Mutating a minibinder against HisH

The target was imidazole glycerol phosphate synthase subunit HisH, from Bacilli.

Target sequence: MIVIIDYDTGNTKSISKALDFIGLQNKISSDATEISQADGVILPGVGAYPEAMKELTRRGLNKTLKEIAAGGKPILGVCLGMQLLLESSNEHSFTNGLGLIPGHVEKLPEDPEFAVPHMGWNQLQIKRATPLTKQLDGEYVYYVHSYYANCPEEYIIATSGYSIEVPGMINKGNIYGAQFHPEKSGQIGLEILKGFKEVTYSCKSSQQ

Starting minibinder: MTKKEEIYNQGTFVIDGDPKAFEEAKKNGFSPKQVKEMKKYAAEQTIEGHDKILDIIFDFLEKDDDDDN

Co-folded model of the target and the binder:
Amino acid sequence: MIVIIDYDTGNTKSISKALDFIGLQNKISSDATEISQADGVILPGVGAYPEAMKELTRRGLNKTLKEIAAGGKPILGVCLGMQLLLESSNEHSFTNGLGLIPGHVEKLPEDPEFAVPHMGWNQLQIKRATPLTKQLDGEYVYYVHSYYANCPEEYIIATSGYSIEVPGMINKGNIYGAQFHPEKSGQIGLEILKGFKEVTYSCKSSQQ
Amino acid sequence: MTKKEEIYNQGTFVIDGDPKAFEEAKKNGFSPKQVKEMKKYAAEQTIEGHDKILDIIFDFLEKDDDDDN
């Protein structure tokens, strides 16, 4: 079962319905025990980084996420959830993140040719093959964000051009992030969620 | 793609407020009330509005699942 973490930030229902549509069993939960027992975890999020980290910390889910990540459990961060995987953000004020992937969250550059927020469909360039990125080179996904992941190139698996080369997807070990919204990205977004299903279940048979 | 996957994929283009996407939704069988609500939420240009559009799309597709049984 995939658990979608509910820490009062919204966007959980849309992701759950997208998983239902592809036949992937899932539950929305704020309970640390249910999250720890999940086969894989989705960390969603919209809104501001400091408020999200405050809410995760208040619920003890920051510790839970670090523990399951260390145990090798697959994690997918979506939009703000991807950003929370990093070490810190300067959105509004300096905030420490989960620190699961090296890097820092920064505002998109001011560029008269490129409005902030980055909002709309944009093309992916695949940098590294994974179950989530296979056969997606040149395909379009839906972005809505004002901040981006400034992280080492070795963790960037897909990019989109928007003033700079924006990390669209990141990965370290069992941990994945997507800056865009797979649940709003049509069939391509569903293929990415099927890739997360593959990561979650291809190695878990017979472990019980 | 399956027919339901085509409807889902075409429906997500409503998020940008594309007039062709609303016409495709009508052709796919979304009611006038559903299309009117999708236009309203697309015009808001917010993540919350987009989530409500997805609610409409998935609720539509779930009813078709029940009818297929």

All structures and changes in binding described here were computed, not measured.

The first design made the mutation H50L in the binder's fourth helix, where the histidine rested against Y142 and K184 of the target. Predicted affinity was far lower, and the starting sequence was kept. No reliable bound structure emerged, so there were no new contacts to explain the loss. Leucine lacks histidine's ring and its polar nitrogens, but whether either mattered was unclear.

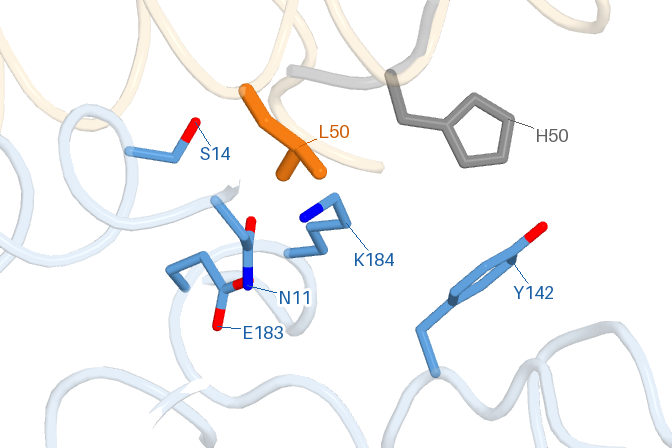
H50L laid onto the starting design's pose near target N11, S14, Y142, E183 and K184, with the old side chain gray, the new one orange and target residues blue. Only one of the repeated predictions is pictured each time, with dashes for its possible hydrogen bonds; a bond that most other predictions lack is treated as absent in the text.

Farther along that helix, F58H replaced a phenylalanine that lay against the target's K17, A18 and F21. This was predicted to weaken binding greatly, and it was dropped. The binder could no longer be placed with confidence. Histidine is smaller and more polar than phenylalanine, and probably suited this patch less well: alanine, phenylalanine and the carbon stem of a lysine make a largely nonpolar surface.

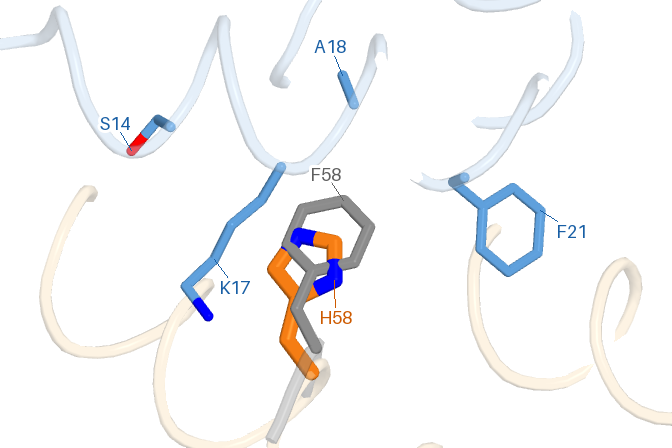
F58H beside target S14, K17, A18 and F21.

The next design paired F13K with I15L in the first helix. Binder F13 had touched target W121, and binder I15 had touched target Y142 and K184. Predicted affinity was higher, making this the best design so far, and both mutations were carried forward. Each new side chain kept its predecessor's partners. Elsewhere, binder T12 reached target K184 and binder Q45 reached target M119, while binder D16 lost its hydrogen bond to target W121. Lysine can lay its carbon chain along a tryptophan, and leucine's different branching may have improved the fit, but the gain could not be assigned to either alone.

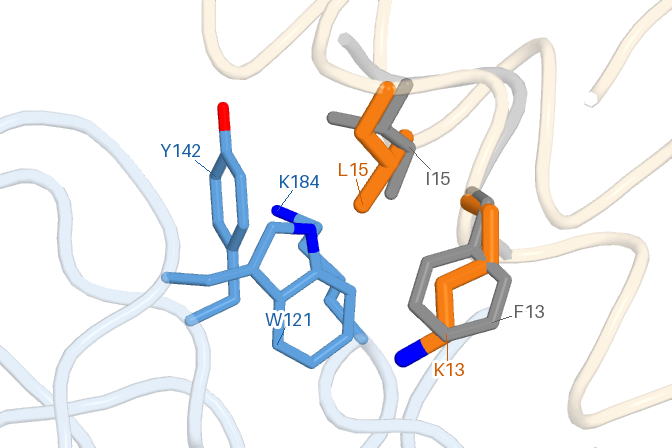
F13K and I15L with target W121, Y142 and K184.

D51S changed an aspartate in the fourth helix that formed a salt bridge with target K184 and a hydrogen bond with target S14, while sitting near the like charge of target E183. The result was a large predicted loss, and the aspartate stayed. No dependable complex was obtained. Serine would relieve any repulsion from E183, but giving up the charge pair with K184 probably cost more.

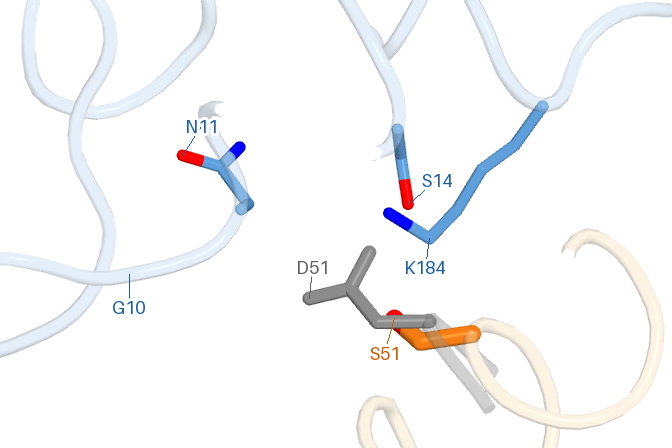
D51S among target G10, N11, S14 and K184.

D51T put threonine in place of the same aspartate, the partner of target S14 and K184. Predicted affinity fell far below that of the best design so far, again without a trustworthy bound arrangement. Threonine offers a hydroxyl and an extra methyl group but no charge, which suggested that the ability to hydrogen-bond was not enough here.

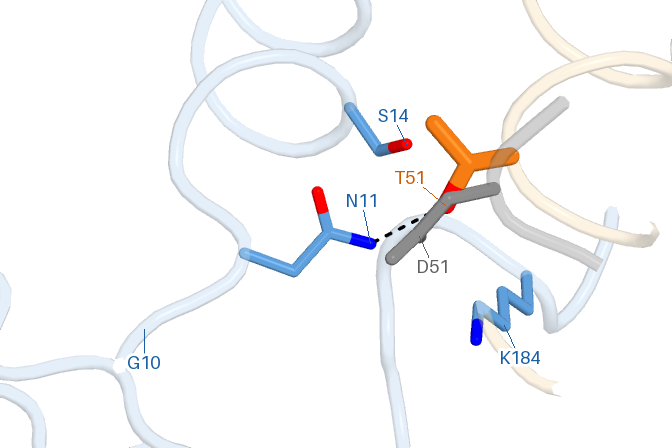
D51T with target G10, N11, S14 and K184.

E5W and F58L were then made together. In the first helix, binder E5 lay against target F21 and formed a salt bridge with target K194, while binder F58 covered the target's K17, A18 and F21. The pair was predicted to weaken binding severely and was not kept. Where the binder sat became uncertain. Tryptophan removed a charge pair and added bulk, and leucine took away an aromatic face, so either could have been responsible.

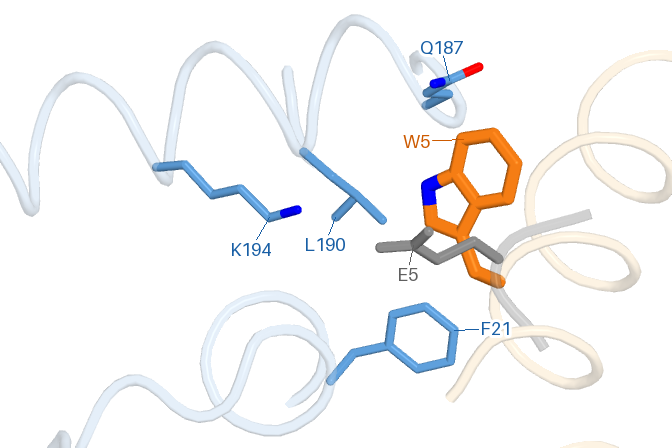
E5W near target F21, Q187, L190 and K194.

Another design combined D51L, at the aspartate paired with target K184, and F58Y, at the ring lying on target K17, A18 and F21. A large predicted loss followed, and neither mutation was retained. There was no credible complex to inspect. Losing the aspartate's charge could have been sufficient, judging from serine and threonine at that position, so this said little about tyrosine at binder position 58.

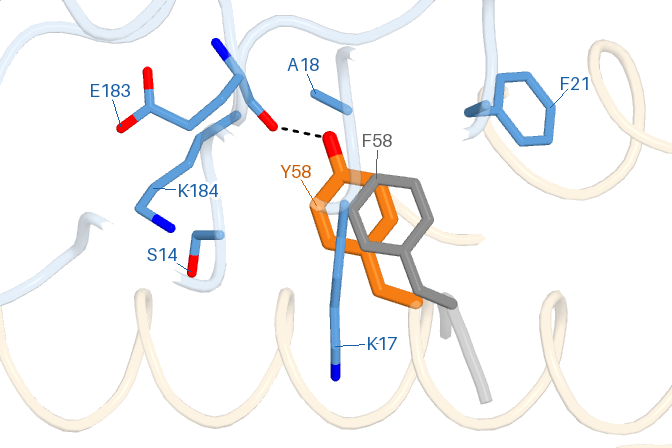
F58Y with target S14, K17, A18, F21, E183 and K184.

H50L was made again, now in the binder carrying F13K and I15L, where the histidine still touched target Y142 and K184. This time it was predicted to strengthen binding, and it joined the other two mutations in the best design so far. Binder L50 kept both partners and also reached target M119, although binder L54 lost contact with target E183. Leucine plausibly suited the nonpolar surface formed by methionine, the tyrosine ring and the lysine stem.

Since the same mutation had brought a large predicted loss in the starting sequence, its effect depended on the earlier changes. Binder positions 15 and 50 both touched target Y142 and K184, so L15 may have helped L50 settle, though no design separated its role from that of binder K13.

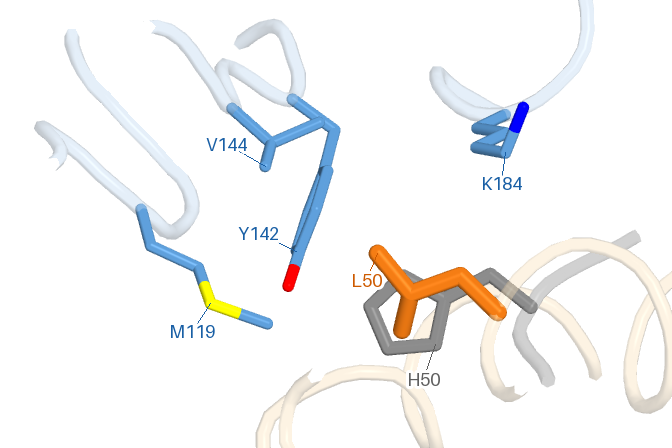
H50L beside target M119, Y142, V144 and K184.

In the first helix, N9E was combined with K13F, a return to the original phenylalanine. Binder N9 had leaned on target Q187 and hydrogen-bonded to its backbone, while binder K13 by now only grazed target W121. Predicted affinity was much lower, and the pair was discarded. Binder E9 kept the backbone hydrogen bond but lost the close packing, binder F13 sat against W121, and binder L54 regained target E183. These modest shifts did not explain so large a loss. An ill-placed negative charge at position 9 or the removal of the binder's lysine might have contributed.

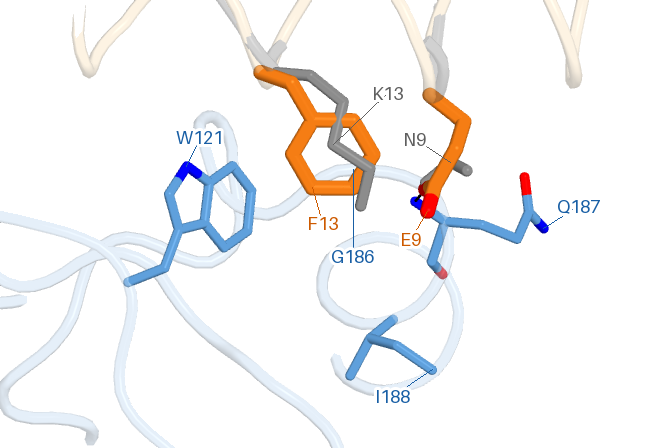
N9E and K13F with target W121, G186, Q187 and I188.

E6R and Q45N came next. Binder E6, in the first helix, had no lasting contact with the target, and binder Q45, in a loop, touched target M119. Predicted affinity was about the same, so the best design so far stood. R6 found no stable partner either, and N45 still met M119. The charge reversal apparently lay outside the interface, and the shorter amide seemed to have enough reach.

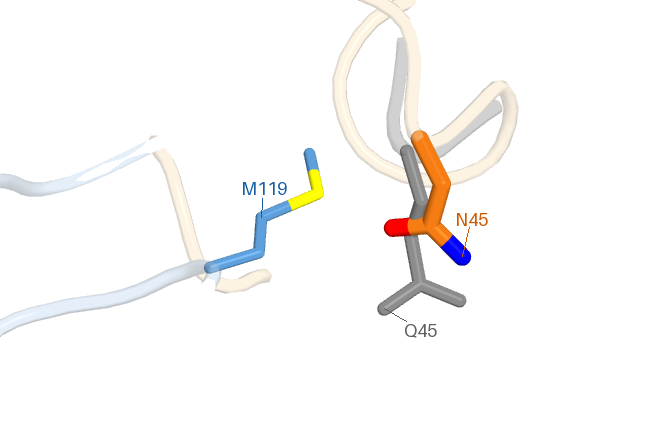
Q45N next to target M119.

D65P altered a residue late in the fourth helix that made no persistent contact with the target. It left predicted binding essentially unchanged and was not adopted. The proline did not engage the target either. Proline tends to disrupt helices, but this one lay beyond the binder's last contacting residue, where some fraying probably mattered little.

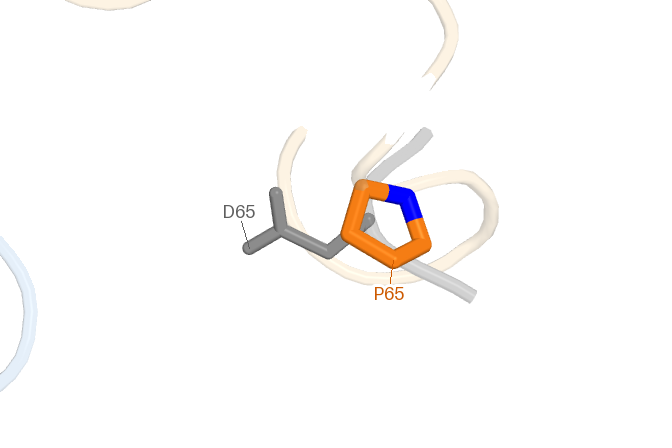
D65P, with no target residue close enough to be drawn.

One turn earlier, L61N replaced a leucine that rested on target F21. The mutation brought a predicted loss, and leucine was retained. The asparagine only brushed F21, while binder L54 regained contact with target E183. A polar amide was probably a poorer cover for the aromatic ring than a hydrocarbon side chain.

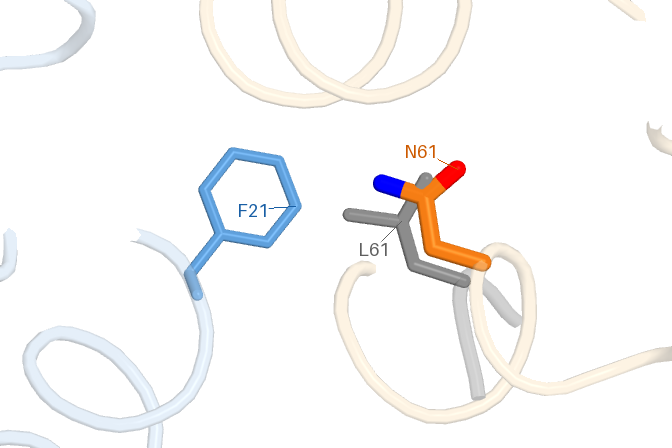
L61N beside target F21.

At the binder's N terminus, M1T changed a loop residue that lay against target Q187. Predicted affinity was lower than in the best design so far. Threonine hardly reached Q187, suggesting that methionine's long, flexible side chain supplied useful packing even at the very end of the chain.

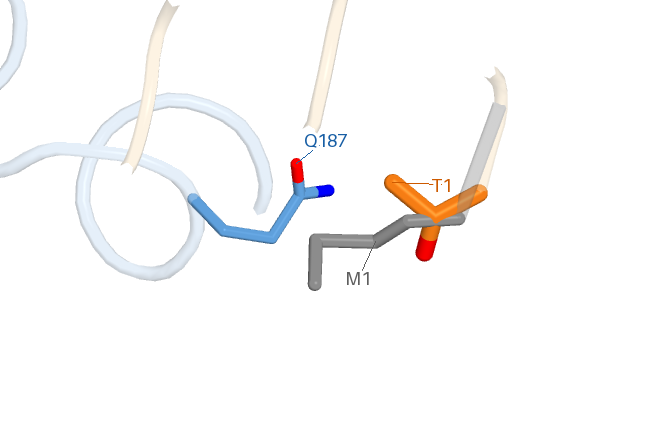
M1T near target Q187.

I47V and L54R changed two nonpolar residues of the fourth helix. Binder I47 had nestled against target V46 and V144, and binder L54 against target K184. Together they were predicted to weaken binding greatly, and both were set aside. The complex could not be modelled with confidence. Valine may have left a gap beside the target's valines, or arginine may have crowded K184 with a like charge; the two effects could not be separated.

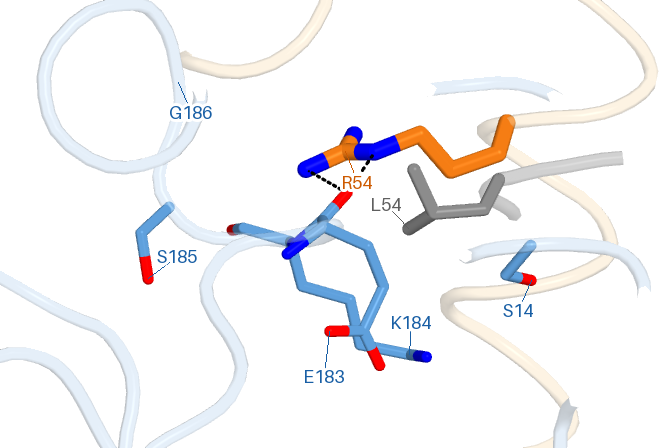
L54R with target S14, E183, K184, S185 and G186.

Y8L replaced a tyrosine in the first helix that touched target F21, G186 and L190 and hydrogen-bonded to the backbone of target E183. The outcome was a predicted loss, so tyrosine remained. Leucine still met G186 and L190 but lost both F21 and the hydrogen bond. Binder E5 gained contact with target Q187, while binder T12 and D16 lost their packing against target G186 and W121, respectively. Tyrosine's ring and hydroxyl probably bridged this part of the target and helped hold the helix in position.

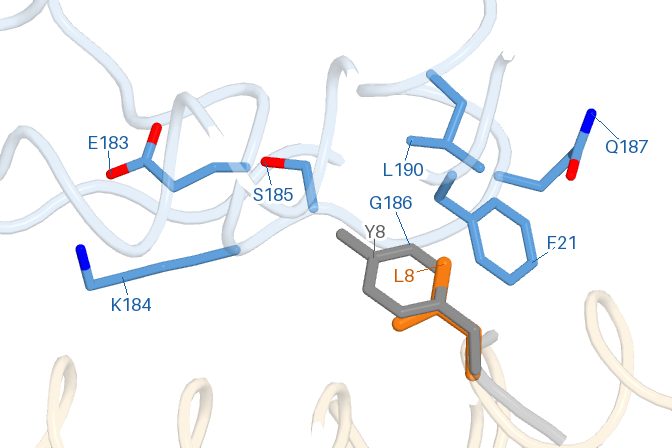
Y8L among target F21, E183, G186, Q187 and L190.

N9Y and T12I were made on neighboring turns of the same helix. Binder N9 had touched target Q187 and bonded to its backbone, and binder T12 had touched target W121 and G186. Predicted affinity dropped sharply, and neither was carried forward. Y9 lay against G186 and Q187 without the hydrogen bond, while I12 kept threonine's partners and added target K184. Binder D16 recovered its hydrogen bond to W121 and binder L54 its contact with target E183, but binder M1 lost Q187. The added contacts gave no sign of so large a loss. The larger side chains may have fitted poorly against the target's backbone, or the missing hydrogen bond may have mattered.

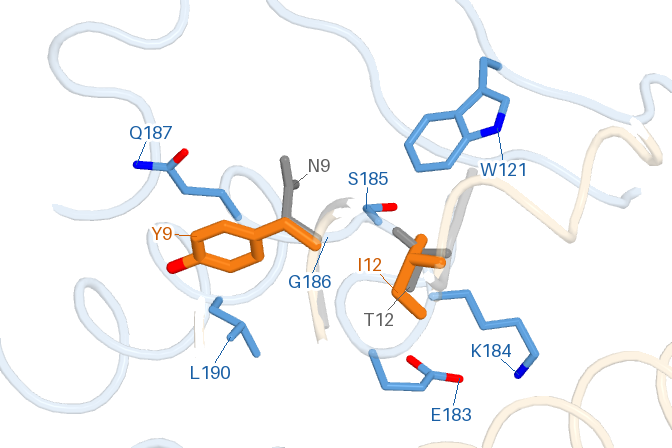
N9Y and T12I with target W121, K184, G186 and Q187.

In the loop after the first helix, D16N exchanged an aspartate lying against target W121 for its neutral amide. This was predicted to weaken binding and was not kept. The asparagine made only glancing contact with target G120, W121 and Y142, while binder E5 picked up target Q187. Because the two side chains are nearly the same size, the carboxylate's charge or its way of accepting hydrogen bonds probably helped seat the loop.

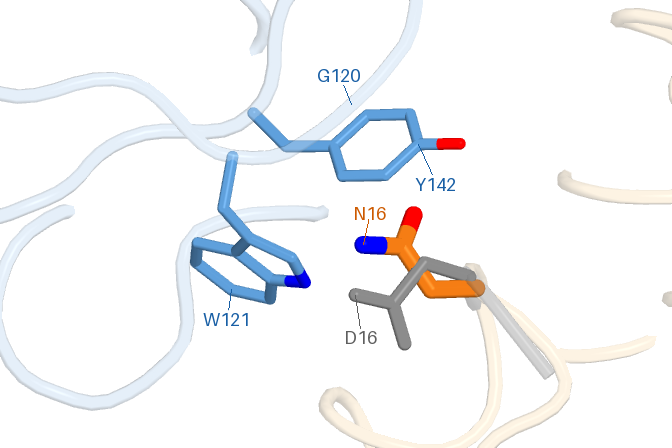
D16N near target G120, W121 and Y142.

N9T was paired with L15E, changing the binder asparagine bonded to the backbone of target Q187 and the binder leucine resting on target Y142 and K184. Compared with the best design so far, predicted affinity was lower. T9 kept the hydrogen bond and touched target G186 and Q187, E15 kept leucine's partners, and binder L54 regained target E183. The contacts alone did not account for the loss. Partly burying a charge against Y142 may have been costly despite the nearby lysine, although threonine could also have contributed.

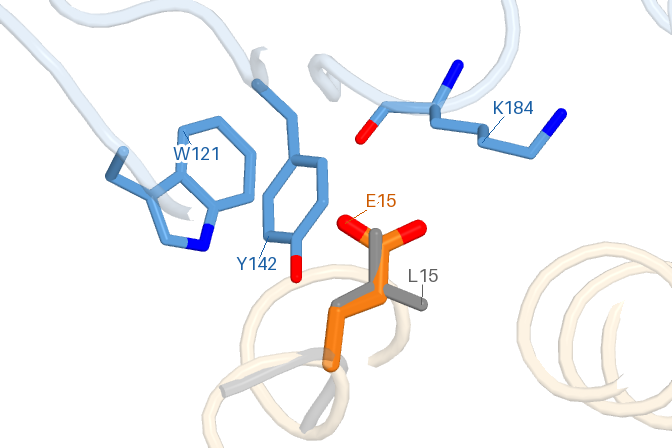
L15E beside target W121, Y142 and K184.

The best design overall carried F13K, I15L and H50L. Its predicted affinity was far higher than that of the starting minibinder, and its interface was modelled with confidence.

Final sequence: MTKKEEIYNQGTKVLDGDPKAFEEAKKNGFSPKQVKEMKKYAAEQTIEGLDKILDIIFDFLEKDDDDDN

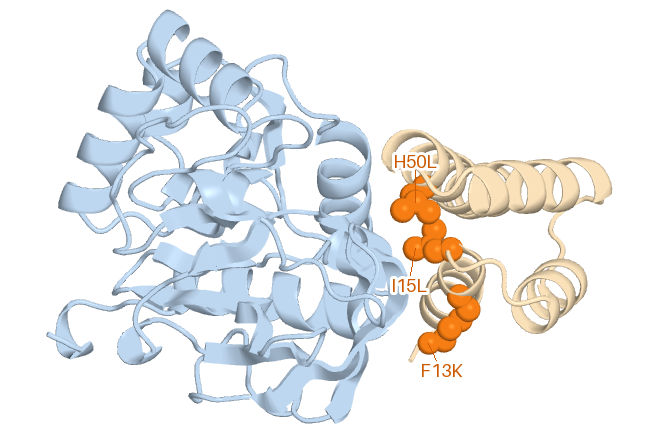
The whole final complex, with the target pale blue, the binder pale orange and the side chains changed by F13K, I15L and H50L as orange spheres.

Taken together, the predictions favored a binder that covered two largely nonpolar regions of HisH. Around target F21, they favored tyrosine at binder position 8, phenylalanine at 58 and leucine at 61. Across target V46, M119, Y142, V144 and the stem of K184, they favored aliphatic side chains: binder L15, I47, L50 and L54. Of those, only L50 was tested alone, and it helped only with binder K13 and L15 already present.

The predictions also favored particular partners around these regions, most clearly an aspartate at binder position 51 facing target K184, along with an aspartate at 16 beside target W121 and a long methionine at 1 against target Q187. The best design retained a hydrogen bond from binder N9 to the backbone of Q187, and salt bridges from binder E5, D55 and E62 to target K194, K13 and K17, respectively, though none of these was tested in isolation. Binder positions 6, 45 and 65 tolerated the changes tried.

The changes to avoid, by these predictions, were neutralizing binder D51 or D16, shortening M1 or Y8, and putting smaller or more polar side chains against target F21. Paired mutations argued more tentatively against extra bulk at binder positions 9 and 12 and against charges at 9, 15 and 54.